# A nanobody against Halobacterium salinarum NusA

The surface this nanobody covered on NusA, a probable transcription termination protein from Halobacterium salinarum, combined hydrophobic patches, a glycine-rich loop, an exposed strand edge and acidic helices. All structures and binding changes described here came from computation, and none was checked by experiment.

Target sequence: MTIRLSDEARQLIAVFETETDATAVDCLPDDDRVVYVVTAGEMGAAIGDGGSRVDALEATLGRSVVLVEDAPTAEGFVANALSPAAVYNVTVSENDTTVAYAEVAHEDKGVAIGADGTNIETAKELAARHFDIDDIQLT

Starting nanobody: EVQLVESGGGLVQPGRSLTLSCAASGSTIKNRYVGWYRQAPGKQRELVAAIFERWTRYADSVKGRFTISRDNAKNSIYLQMNSLRPEDTALYYCARFYWGFPDLGYWGQGTQVTVSS

In silico complex, binder last:
Amino acid sequence: MTIRLSDEARQLIAVFETETDATAVDCLPDDDRVVYVVTAGEMGAAIGDGGSRVDALEATLGRSVVLVEDAPTAEGFVANALSPAAVYNVTVSENDTTVAYAEVAHEDKGVAIGADGTNIETAKELAARHFDIDDIQLT
Amino acid sequence: EVQLVESGGGLVQPGRSLTLSCAASGSTIKNRYVGWYRQAPGKQRELVAAIFERWTRYADSVKGRFTISRDNAKNSIYLQMNSLRPEDTALYYCARFYWGFPDLGYWGQGTQVTVSS
């Protein structure tokens, strides 16, 4: 499935690629934050020493930045999207709907969900966009 | 330039308490993974406690005795260490990193905690 980028998302990706040594394959802009899906293997280049590149990008955008590393599989992608939660395993079930079941460390479930559910809702949106996953459930 | 400066270490008797502080400058700790690591002589550096937003994680050896907290307005993090034991003796480091990438983190100089009778 081809990822469709809004004009705003394309502009924000251009800023990302100017401010970091990395490339992004997707961007979800929001009022409070911008989420980038970073090309696999390029997270170090996006982050920079001590997070210096993320810091600079946030200063430029005036918004928080969240980075999700792209992955070639649905299971890997879902695990990356639930970061920083420790994800032990992801199983994808394809019955009437496609559901990813993510086994998350008990103490990390709050982080996986995020304040007001924002982290898990972002993960669900990305999983749907990139892998046609209908839902993510934490186990 | 990002700097992390630890303070509050010292020599204490077993069973006593100590509070470590880490003041960050040059960058915010908000929305970052920050924490305390320690290294005893001849041992590897180990995670003691970490905090991301309001979520915390502790090493099993300190759970129930140590509490990490932070004050975003002061750009600082704290480690309250209760019921100190000789095996807690170590150089304690404050660190800020992007999770999964600790090699890209900023580290303080460390503050020594010595617990002995």

Numbering runs sequentially along each chain, without an antibody scheme. Initially, the binder's first recognition loop, CDR1, paired Arg32 with target Asp55 and Glu58. CDR2 lay against target Pro84, Asp108 and Val111, while CDR3 covered target Met43, Ile47, Gly50 and Leu67 and also reached Pro84. Each mutant was compared with its parent, the best design up to that point.

1. Bearing the W99N substitution, the binder was predicted to bind more strongly. In CDR3, Trp99 had rested against target Pro84; Asn99 kept that contact and added a hydrogen bond to target Ser83. The neighbouring binder Tyr98 also gained packing against target Val54 and a hydrogen bond to the backbone of target Val65. Removing the bulky indole may have let the loop settle closer. W99N was carried forward.

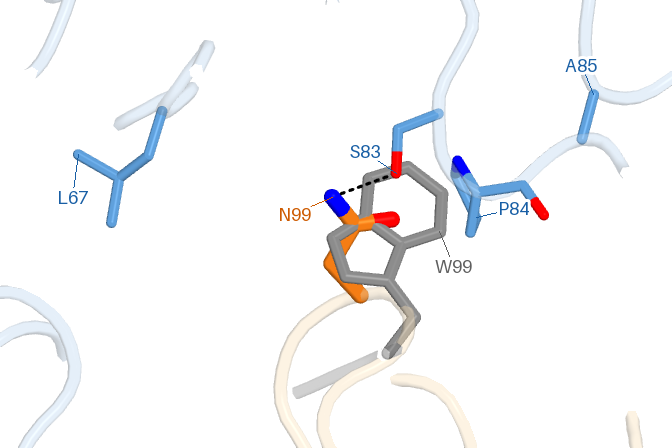
W99N beside target Ser83 and Pro84, with the old side chain gray, the new one orange and target residues blue. Throughout, dashed lines are the polar contacts of just the one model drawn; the description keeps to bonds found in a majority of the models.

2. The W55N/G100A mutant was expected to lose affinity. In CDR2, Trp55 had spread across target Gly110, Val111, Gly114 and Ala115, whereas Asn55 packed only against Val111 and hydrogen-bonded to the backbone of target Glu107. Ala100 in CDR3, like the glycine before it, merely grazed target Pro84. Elsewhere, binder Tyr33 lost its packing with Pro84, and binder Phe101 with target Met43 and Ile47. Reduced hydrophobic burial could explain the decline, and the parent was kept.

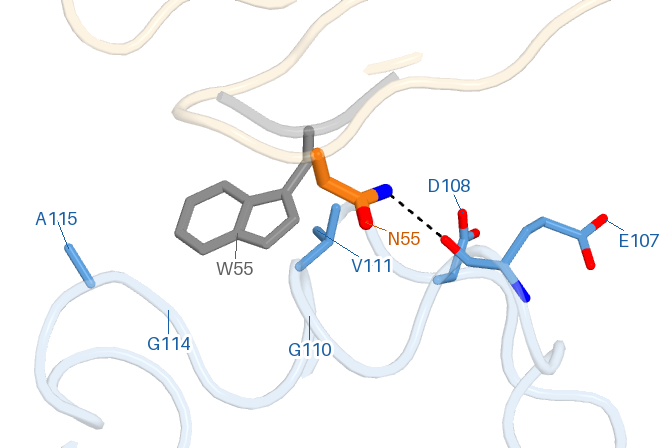
W55N near target Glu107, Gly110, Val111, Gly114 and Ala115.

3. According to the structural model, N99G/F101R left binding about the same. Gly99 gave up the bond to target Ser83, and Arg101 only brushed the target Met43 and Ile47 patch that the CDR3 phenylalanine had covered. New hydrogen bonds from binder Ser27 and Asn31 to target Asp55 and Ser64, respectively, may have compensated. Neither substitution was retained.

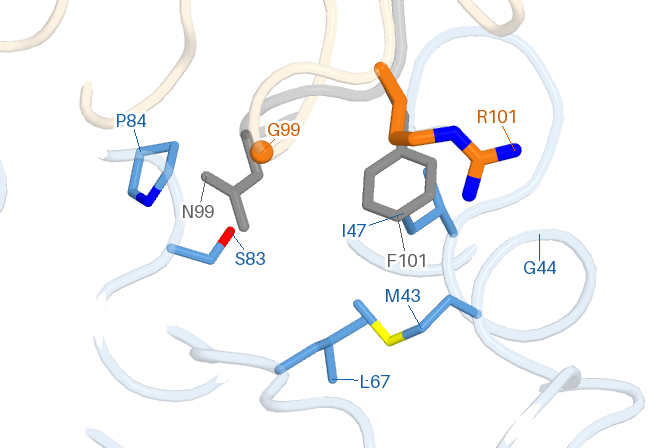
N99G/F101R with target Met43, Ile47, Ser83 and Pro84.

4. With W55N/N99G, predicted binding stayed roughly where it was. Binder Asn55 again traded broad packing for a bond to the target Glu107 backbone while staying against Val111. Gly99 lost the bond to target Ser83, and binder Tyr98 its bond to target Val65. These losses apparently cost little, and the parent remained.

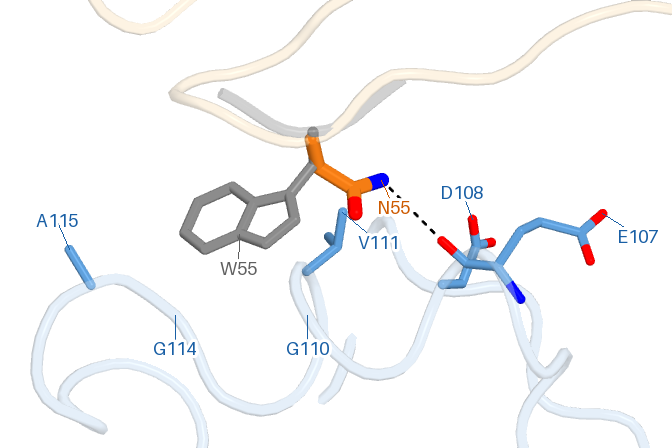
W55N among target Glu107, Asp108 and Val111.

5. When introduced alone, W55N had no appreciable effect on computed binding. Asn55 retained only the contact with target Val111, but binder Phe52 joined it there, and binder Arg57 formed a salt bridge with target Glu107. The large ring therefore seemed dispensable, suggesting that the second mutant had suffered from G100A or from the pairing. The parent was unchanged.

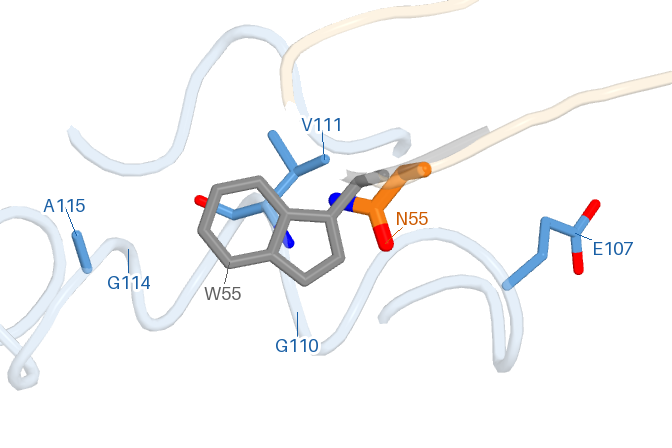
W55N facing target Gly110, Val111, Gly114 and Ala115.

6. Bearing N99G, the binder was predicted to bind with essentially unchanged strength. Glycine lost the hydrogen bond to target Ser83 and scarcely reached Pro84. Since it did as well as asparagine, the first mutant's gain probably owed more to removing tryptophan than to adding that bond. The parent kept Asn99.

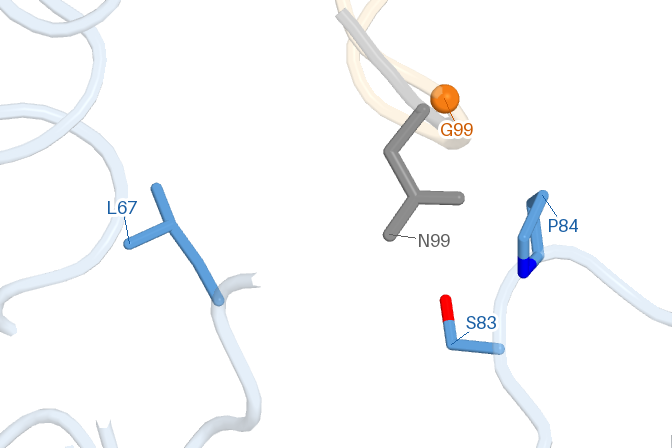
N99G next to target Leu67, Ser83 and Pro84.

7. The F52Y/F97Y/D103E mutant was expected to gain a little affinity. These conservative substitutions added hydroxyls at position 52 in CDR2 and position 97 in CDR3, and lengthened an acidic CDR3 side chain. None of the positions held a steady target contact before or after, so the contacts did not explain the gain. All three were carried forward.

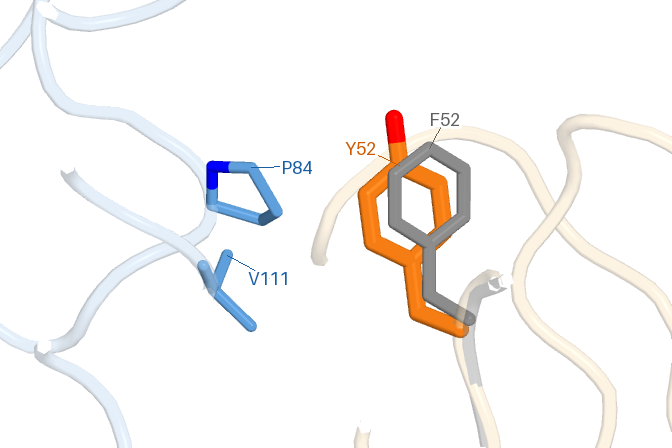
F52Y with target Pro84 and Val111.

8. According to the structural model, Y52F/N99G increased binding. Neither ring at binder position 52 touched the target consistently, Gly99 made less contact with target Pro84 than Asn99 had, and binder Leu104 lost its packing against target Gly44. Nothing in these contacts accounted for the improvement. Glycine might have eased the loop's conformation, but it had been neutral in the earlier parent, so neither substitution could be credited alone. This mutant became the parent.

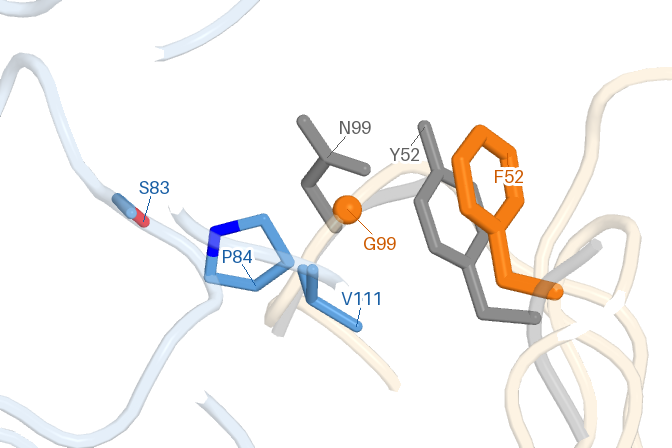
Y52F/N99G with target Ser83, Pro84 and Val111.

9. With W55N/G100A/Y106L, predicted binding went up slightly. Asn55 exchanged the tryptophan's broad coverage for a hydrogen bond to target Asp108, a natural partner for an amide donor, and still touched Val111. Ala100 remained marginal at target Pro84, and Leu106 in CDR3 only skimmed target Gly50, where tyrosine had packed. Meanwhile, binder Phe52 settled against Pro84 and Val111, and binder Arg96 bonded to the Gly50 backbone, although binder Arg57 lost its bridge to target Glu107. W55N/G100A had been unfavorable earlier, so Y106L or the altered parent presumably made the difference. All three were retained.

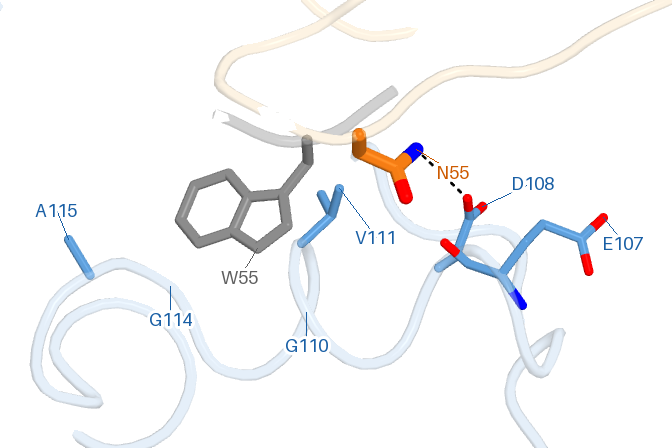
W55N alongside target Glu107, Asp108 and Val111.

10. When introduced into this parent, F101R/P102I had little effect on modelled binding. Arg101 lost the phenylalanine's packing with target Met43 but still lay against Ile47, plausibly through the nonpolar part of its side chain. CDR3 position 102 had no lasting target contact in either form. Binder Asn31 gained a bond to target Ser64, while binder Arg57 lost its bridge to target Asp108. The pair was not adopted.

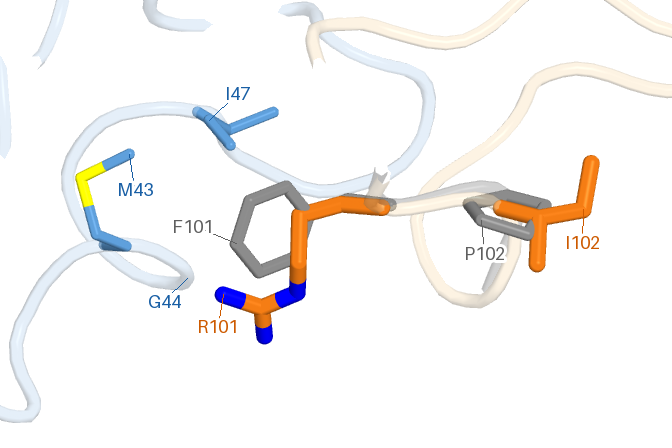
F101R/P102I with target Met43, Gly44 and Ile47.

11. Bearing R57L/F101K/L104S, the binder was predicted to bind far less strongly. In the parent, Arg57 had paired with target Asp108, and Phe101 had covered target Met43 and Ile47. Leu104 had packed against target Gly44 and Ile47 while its backbone bonded to those of Gly50 and Gly51. The mutant could not be placed reliably on the target, leaving its contacts unknown. Removing a salt bridge while making two hydrophobic positions polar probably took away too much at once. The parent was kept.

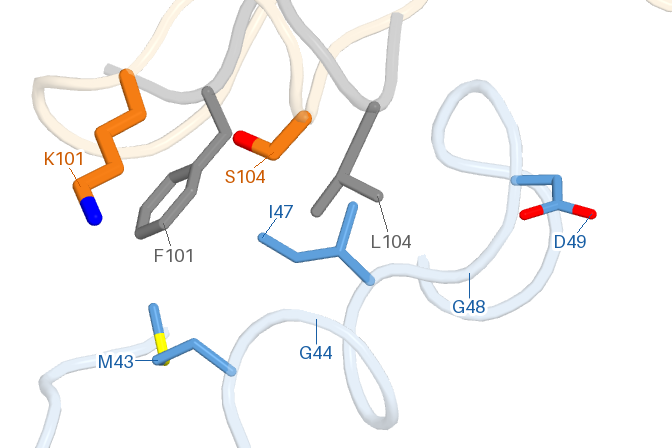
F101K/L104S with target Met43, Gly44, Ile47 and Gly48.

12. The S27K/N55R/G99V mutant was expected to lose a great deal of affinity. Lys27 in CDR1 and Arg55 in CDR2 replaced hydrogen bonds with salt bridges to target Asp55 and Asp108, respectively, and Val99 packed against target Pro84, which glycine had hardly touched. However, binder Tyr98 lost its contacts with target Val54 and the Val65 backbone. The branched valine may have displaced its neighbour, and exposed salt bridges often barely repay the cost of shedding water, but no single cause was isolated. The mutant was dropped.

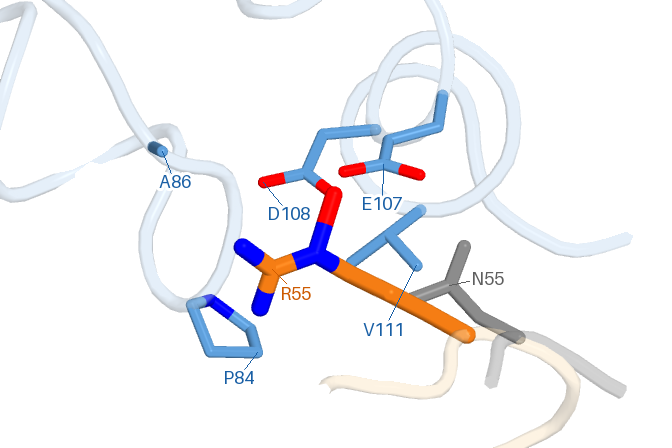
N55R near target Glu107, Asp108 and Val111.

13. According to the structural model, F52Y/N55W left binding largely unaffected. Tyr52 kept the contact with target Val111 but lost Pro84. Trp55 covered target Gly110, Val111 and Gly114 at the expense of the bond to Asp108, and binder Ser27 lost its bond to target Asp55. Broader packing seemed to balance these losses, and the parent stood.

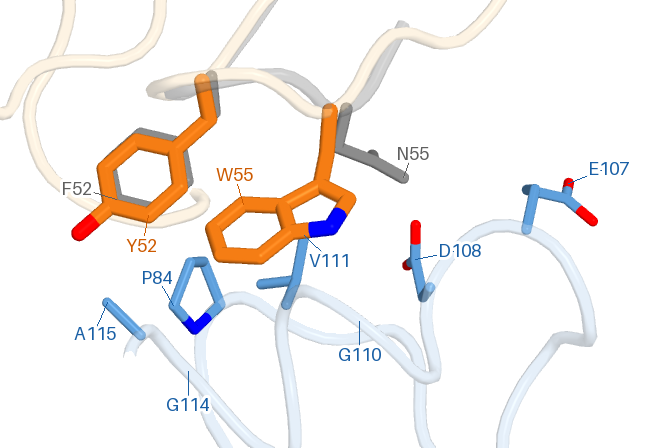
F52Y/N55W with target Pro84, Asp108, Gly110, Val111 and Gly114.

14. With R54S/F101R, computed binding held about level. CDR2 position 54 made no stable target contact as either residue, and Arg101 again kept target Ile47 while losing Met43. Binder Asn31 bonded to target Ser64 and binder Arg57 gained a bridge to target Glu107, perhaps offsetting the reduced packing. Neither substitution was carried forward.

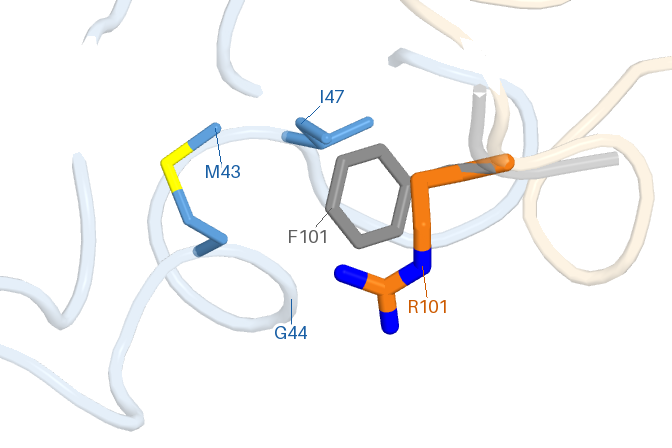
F101R beside target Met43, Gly44 and Ile47.

15. When introduced together, G99N/F101R/L106Y severely impaired predicted binding. Asn99 regained the bond to target Ser83 and Tyr106 the packing against target Gly50, but Arg101 only grazed the hydrophobic patch that Phe101 had covered. Binder Ser27, Arg57 and Leu104 also lost their respective contacts with target Asp55, Asp108 and Gly44. Each new residue had been tolerated in another background, suggesting that this combination unsettled the wider interface. The parent was retained.

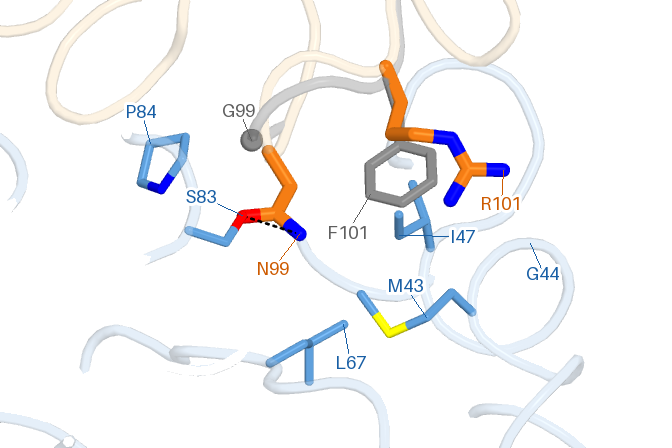
G99N/F101R with target Met43, Ile47, Ser83 and Pro84.

The best design was the ninth mutant, which differed from the start by W55N/F97Y/W99G/G100A/D103E/Y106L. It was predicted to bind far better than the starting nanobody, and its interface was modelled with confidence.

Final sequence: EVQLVESGGGLVQPGRSLTLSCAASGSTIKNRYVGWYRQAPGKQRELVAAIFERNTRYADSVKGRFTISRDNAKNSIYLQMNSLRPEDTALYYCARYYGAFPELGLWGQGTQVTVSS

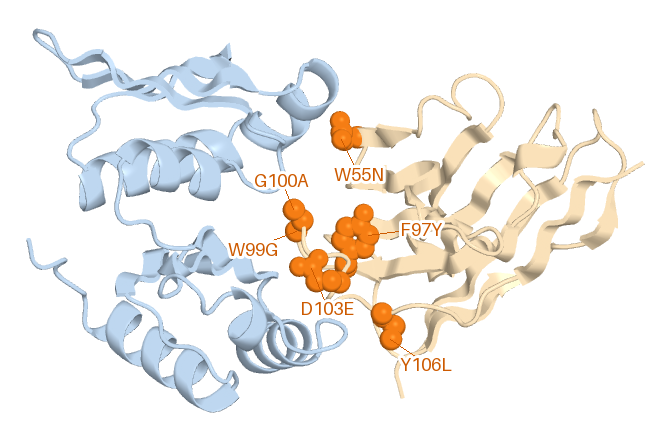
The final complex, with the target pale blue, the binder pale orange and side chains that differ from the start as orange spheres.

Overall, the predictions favored a hydrophobic CDR3 surface flanked by polar contacts. Binder Tyr98 lay against target Ile47, Val54 and Leu67 and hydrogen-bonded to the strand backbone, while Phe101 and Leu104 covered the helix around Ile47. Binder Arg32 and Arg96 met the acidic patch around target Asp55, and Arg57 met target Asp108. Tyr98, Arg32 and Arg96 were never substituted, so their importance was inferred from contacts alone.

At binder position 99, the predictions favored asparagine or glycine over tryptophan, with glycine in the best background. They accepted phenylalanine or tyrosine at 52, asparagine or tryptophan at 55, and, in most backgrounds, arginine at 101. They argued against stripping Arg57 and the hydrophobic side chains at 101 and 104 together, against restoring Asn99 and Tyr106 alongside Arg101, and against adding salt bridges and bulk in a combination that loosened Tyr98.